# Fitting a minibinder to a stress-response A/B barrel protein

The site poses a mixed chemical problem: a helical surface where acidic and basic side chains lie close together, beside a stretch bearing proline, histidine and threonine. A binder has to accommodate both the charges and the shape. The target is a stress-response A/B barrel domain-containing protein from Actinomycetes, and the design is a 66-residue minibinder. All structures and binding effects here are computed, not measured at the bench.

Target sequence: MITHTMLVSFADPIPDEELERFVSDIENAMADTGVVRRFHAQRHIAVDGEQAIPAFIATAVLQFEVSSEADLATLFAAPGASPVIHTWQARRPYRVAWVNHETSA

Starting binder: SMGEVLAEFDDRSREAIKAGDREALEEILEEFEEILREAGEDELFKYAKKIMERRAREAEEARANQ

The two are predicted to dock like this:
């Protein structure tokens, strides 16, 4: 089992409802590939003073579990992701960091 | 930019779906199909339309189940 972990950092504060809409749009686009076994998403928990740290501080983490490297390639090529990404980058600019790793037991 | 075009399509289509306004939705689709076709982005419109159609179907199902 392989996990694609995606950390998203919005440039400006995002209302909770809008963040949930973003997560749902990404989830649906990836689920349409048929290869997503499990999906997890969690919001960042803020720590006082974190803004003074020169770090990538994500707004949310999204995780997609797939069965194989072939399924991972299918997930990466998700055709429905493009309009979702274009829309949200224009609406609320964000940065992404991601890693593909073995799923924790 | 293409992102701004798609964001406008998304905003207007969500409002039409929320209102149950099928005529407005059809007009929105025709307008944005032409814009994206002229930009050479027929494939991008194809997927944006599929997303919109799923949302419209889900909204109708939600209302029917109330």

On binder helix 1, L6 rests on target H86, D10 and D11 form salt bridges with target R91, and R14 pairs with target D25. On helix 3, L44, Y47 and I51 gather around target P83, while R54 and R55 pair with target D32 and D25, respectively. Each step modifies the current lead, initially this design.

## 1. R54K + R55H

The modelled interface after R54K + R55H is plausibly as stable as before. Lysine keeps the charge facing target D32, whereas histidine largely gives up the charge facing target D25. The variant cannot be placed reliably, so contacts do not explain the tie. The starting design stays.

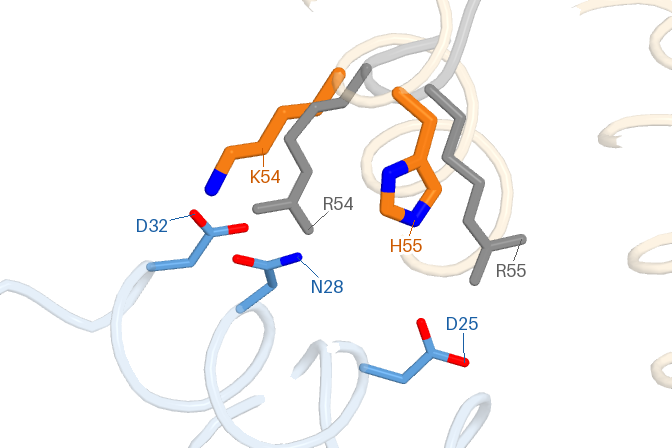
R54K + R55H near target D25, N28 and D32, with old side chains gray, new ones orange and target residues blue. Only one of the repeated predictions is pictured each time, with dashes for its possible hydrogen bonds; the text follows the consensus of the predictions, so the two can differ.

## 2. D42E + Y47D

The binder is changed by D42E + Y47D, and predicted binding is enhanced. Position 42 makes no lasting target contact with either acid. Binder D47 lies against target P79 and P83, as the tyrosine did, and binder I51 now also reaches target G80. A smaller residue may let helix 3 settle closer, though this step cannot separate the substitutions. Both carry forward.

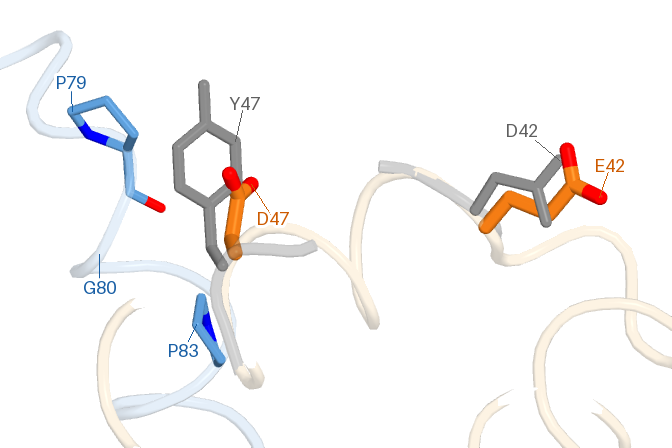
D42E + Y47D with target P79, G80 and P83.

## 3. D11W + A48M

The computed verdict on D11W + A48M is a greatly impaired binder. Tryptophan removes the carboxylate paired with target R91, and methionine adds bulk where alanine only grazes target P83. Either could be responsible, and no dependable bound structure emerges to distinguish them. Neither is kept.

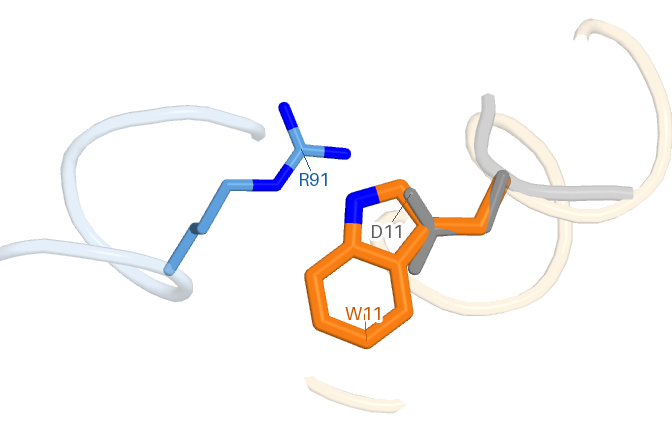
D11W beside target R91, overlaid on the earlier design's pose.

## 4. D11N + D47N + I51F

Think of D11N + D47N + I51F as a large predicted downgrade. The amides neutralize the binder acids facing target R91 and P83, while phenylalanine puts a ring where isoleucine fits against target G80 and P83. Lost charge and crowding are both plausible, but the new contacts are uncertain. The current lead stands.

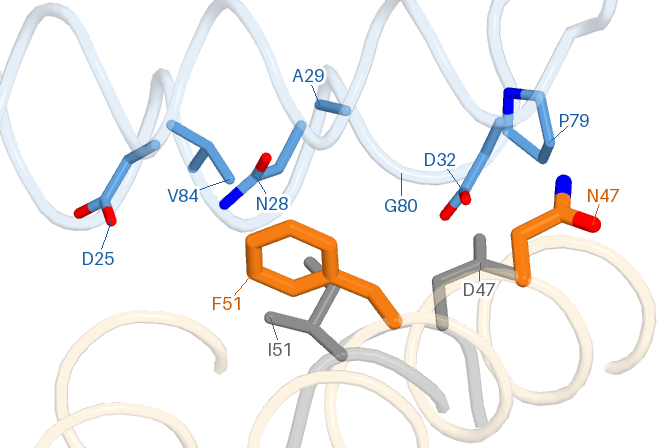
I51F and D47N amid target N28, D32, P79, G80 and V84.

## 5. D11P

With D11P, predicted binding deteriorates sharply relative to the current lead. Proline cannot form the salt bridge to target R91, and it lacks the backbone NH that a helix uses for hydrogen bonding. The variant has no convincing placement, which could reflect lost charge, a distorted helix 1 or both. It is dropped.

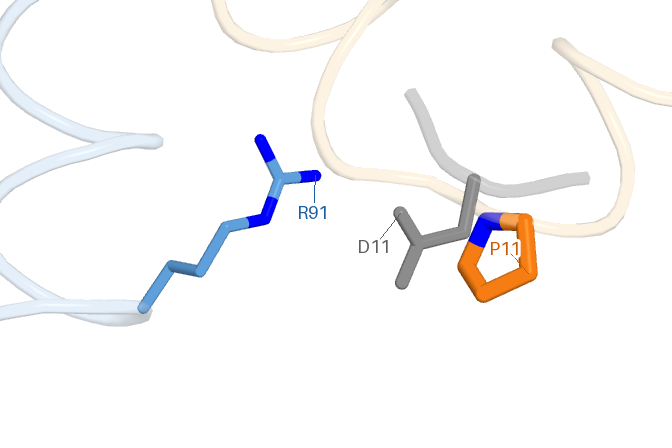
D11P near target R91, superimposed on the earlier pose.

## 6. A7Q + D10H + R14H

Given A7Q + D10H + R14H, the variant is expected to fall far short of the current lead. Mostly neutral histidines replace the binder's D10 and R14, partners of target R91 and D25. Glutamine also enlarges a residue that skims target T87 and R91. Lost salt bridges are a reasonable suspicion, but the bound geometry is unresolved and no substitution is isolated. None is retained.

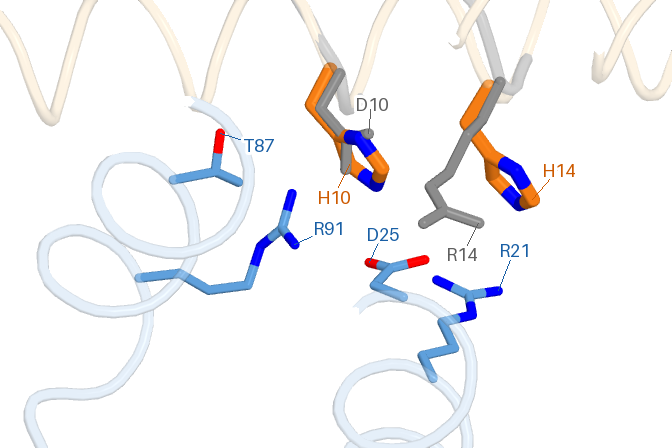
D10H and R14H on the earlier pose, with target R21, D25, T87 and R91.

## 7. D47Y

The modelled interface after D47Y is plausibly less stable. Both side chains lie against target P79 and P83, so the contact partners offer no explanation. Because binder E42 remains, however, this reversal isolates position 47 and supports aspartate as a source of the gain in step 2. D47 stays.

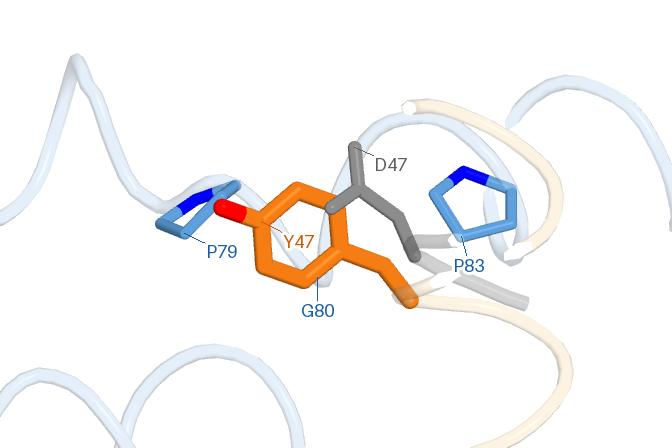
D47Y beside target P79, G80 and P83.

## 8. G3S + E4P

Changing the binder by G3S + E4P brings a severe predicted impairment. Binder G3 brushes target H86, T87 and A90, and binder E4 just reaches A90. Serine may crowd this approach, or proline may disturb the start of helix 1; the variant's placement is too uncertain to say. Both are discarded.

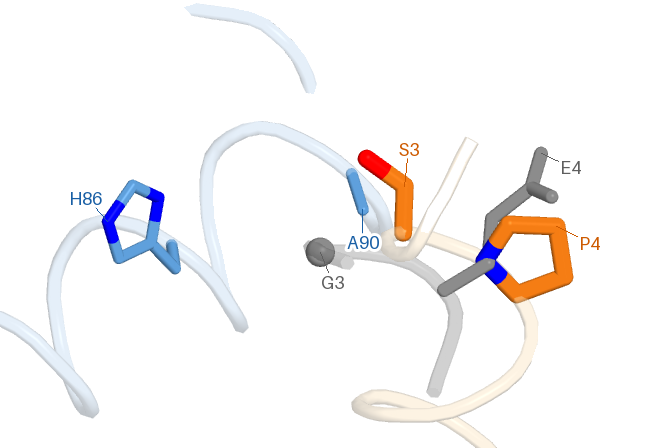
G3S + E4P laid onto the earlier pose, near target H86 and A90.

## 9. A48F

For A48F, the predicted verdict is a much poorer binder. Alanine makes only glancing contact with target P83, and the phenylalanine variant finds no well-defined binding mode. Light contact need not mean spare room: the ring may obstruct the target or the binder's own packing, as methionine may in step 3. A48 remains.

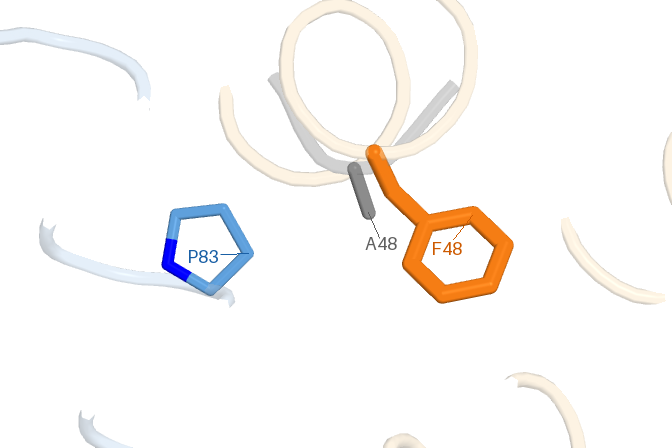
A48F with target P83.

## 10. D11E + R14Y + E61Q

Read D11E + R14Y + E61Q as a major downgrade to computed binding. Glutamate preserves the charge facing target R91, tyrosine removes the charge paired with target D25, and binder E61 has no consistent target contact to lose. R14Y is thus the likeliest cause on chemical grounds, though it is not isolated and the new contacts are unknown. The current lead is unchanged.

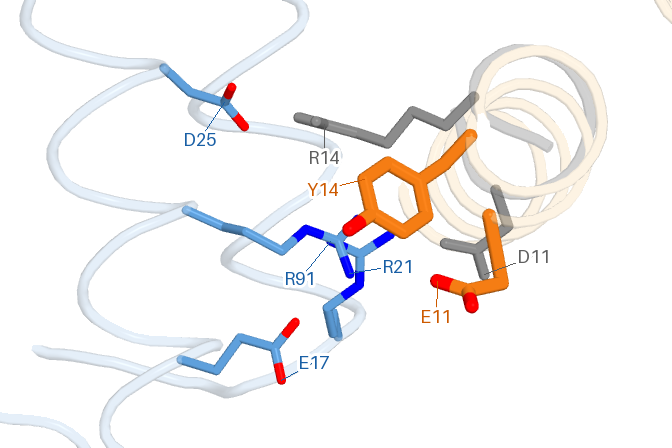
R14Y and D11E with target E17, R21, D25 and R91.

## 11. G3F

Under G3F, expected binding deteriorates steeply. A large ring replaces the glycine skirting target H86, T87 and A90, and no trustworthy complex results. Together with step 8, this suggests that helix 1 has little room for a side chain here. Glycine is kept.

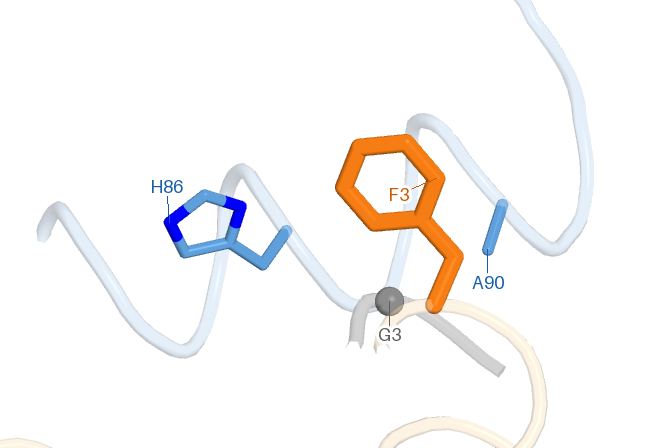
G3F overlaid on the earlier pose, beside target H86 and A90.

## 12. L6T

Given L6T, the variant is expected to fall short of the current lead. Leucine lays a nonpolar surface against target H86. Threonine is shorter, more polar and less suited to helices, so it may weaken that packing, although its own contacts cannot be established. L6 stays.

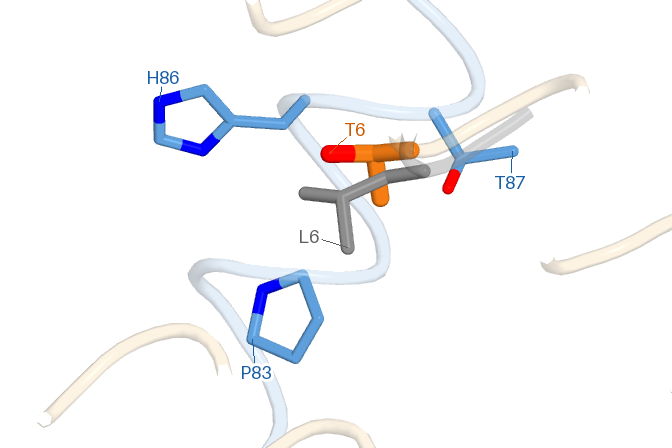
L6T with target P83, H86 and T87.

## 13. G3E + D47F + R54Q

The modelled interface after G3E + D47F + R54Q is plausibly far less stable. Binder R54 hydrogen-bonds to target N28 and forms a salt bridge with target D32, which glutamine cannot reproduce. The other substitutions enlarge position 3 and return a ring to position 47, echoing earlier losses. Without a reliable complex, blame cannot be divided. All are dropped.

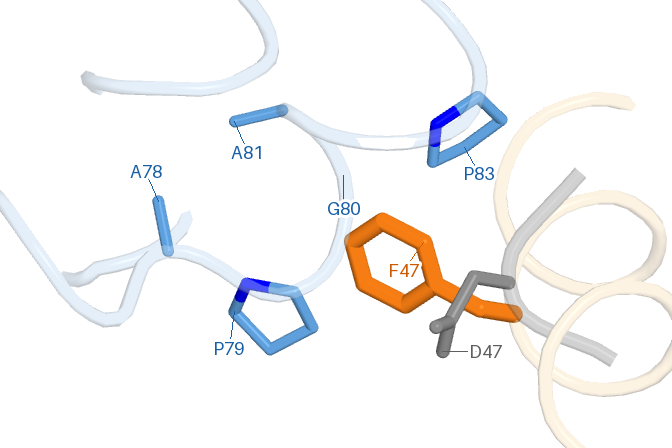
D47F on the earlier pose, near target A78, P79, G80, A81 and P83.

## 14. D11E + I51N + R54H

The binder is changed by D11E + I51N + R54H, and a large predicted enhancement follows. Where binder I51 simply rested on target G80 and P83, N51 hydrogen-bonds to the P83 backbone and to T87 while nestling against P83 and V84. Binder H54 hydrogen-bonds to target D32, replacing arginine's salt bridge and giving up its links to target N28.

The whole binder shifts. Its residue 11 now pairs with target R21 instead of R91, and its L6 moves from target H86 to A90 and R91. Target T87 loses binder D10 and gains binder L44. Asparagine's ability to satisfy polar groups is an attractive explanation, but the credit belongs to the set, which becomes the current lead.

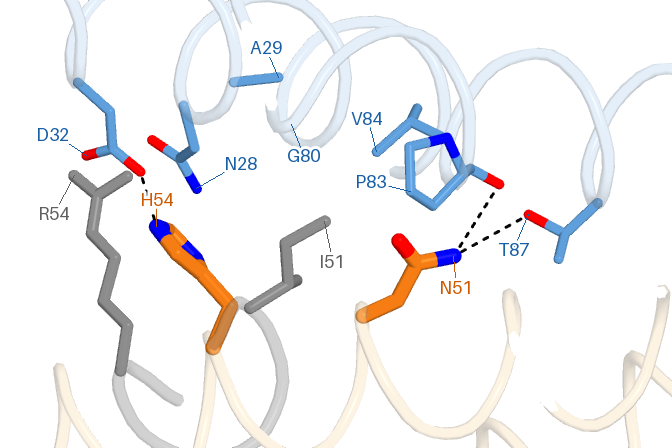
I51N and R54H among target N28, D32, P83, V84 and T87.

## 15. E11D

The computed verdict on E11D is an improved binder. The salt bridge to target R21 persists, and neighbouring binder D10 now also presses against target R91. The shorter acid may allow a snugger fit. This reversal also points to I51N and R54H, singly or together, as the source of the preceding gain. D11 carries forward.

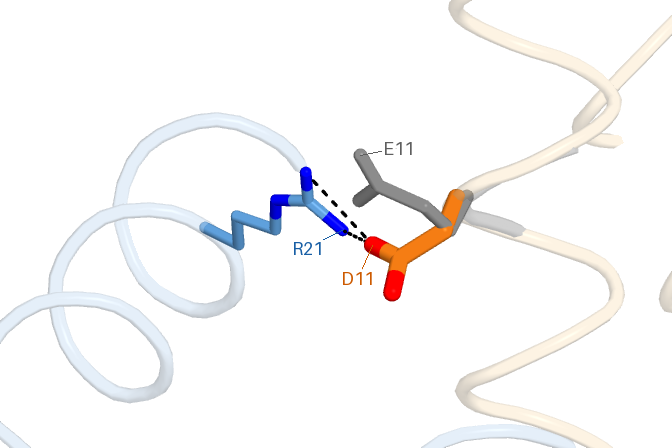
E11D beside target R21.

## 16. D10S + D47F + K50A

Think of D10S + D47F + K50A as a steep predicted downgrade. Serine forfeits salt bridges to target R21 and R91, phenylalanine cannot keep the hydrogen bond that binder D47 now makes to target H86, and alanine trims a side chain resting on target P83. Any of these could matter, and the variant's orientation is unresolved. It is set aside.

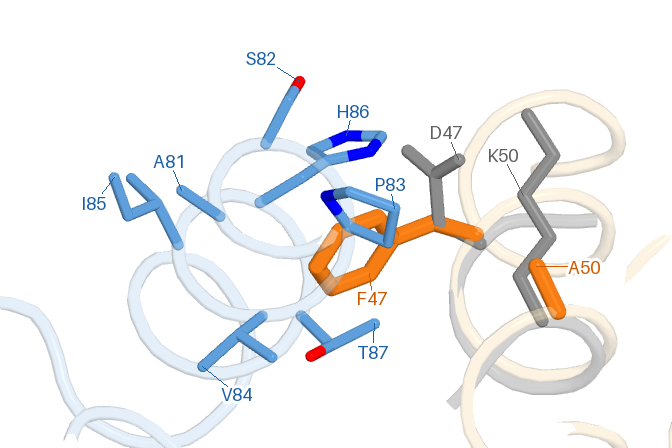
D47F and K50A superimposed on the earlier pose, with target A81 through T87.

## The resulting design

The best design comes from step 15. It carries D42E + Y47D + I51N + R54H, has a confidently modelled interface and is predicted to bind far better than the start.

Final binder: SMGEVLAEFDDRSREAIKAGDREALEEILEEFEEILREAGEEELFKDAKKNMEHRAREAEEARANQ

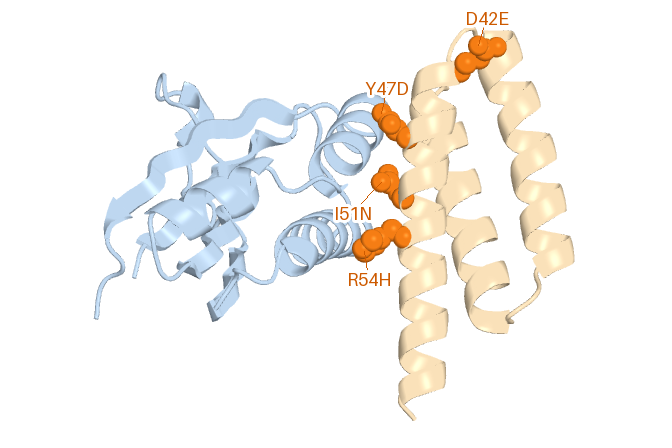
The final complex, with the target pale blue, the binder pale orange and side chains that differ from the start as orange spheres.

## What this target wants

On binder helix 1, the predictions favor complementary charge: an acid at 10 for target R21 and R91, aspartate over glutamate at 11 for R21, and arginine at 14 for target D25. The evidence for positions 10 and 14 comes from contacts and combined substitutions. Binder leucines 6 and 44 supply nonpolar packing along the target helix spanning H86 to R91.

On helix 3, they favor compact hydrogen-bonding residues: aspartate at 47 for target H86, and asparagine at 51 for the target P83 backbone and T87, tested only alongside histidine at 54 for target D32. Binder K50 rests on target P83, and binder R55 pairs with target D25.

The predictions argue against bulk at binder positions 3 and 48, aromatic rings at 47 and threonine at 6. Every variant that puts proline into helix 1 or removes a charge at 10, 11 or 14 is also predicted to bind far worse.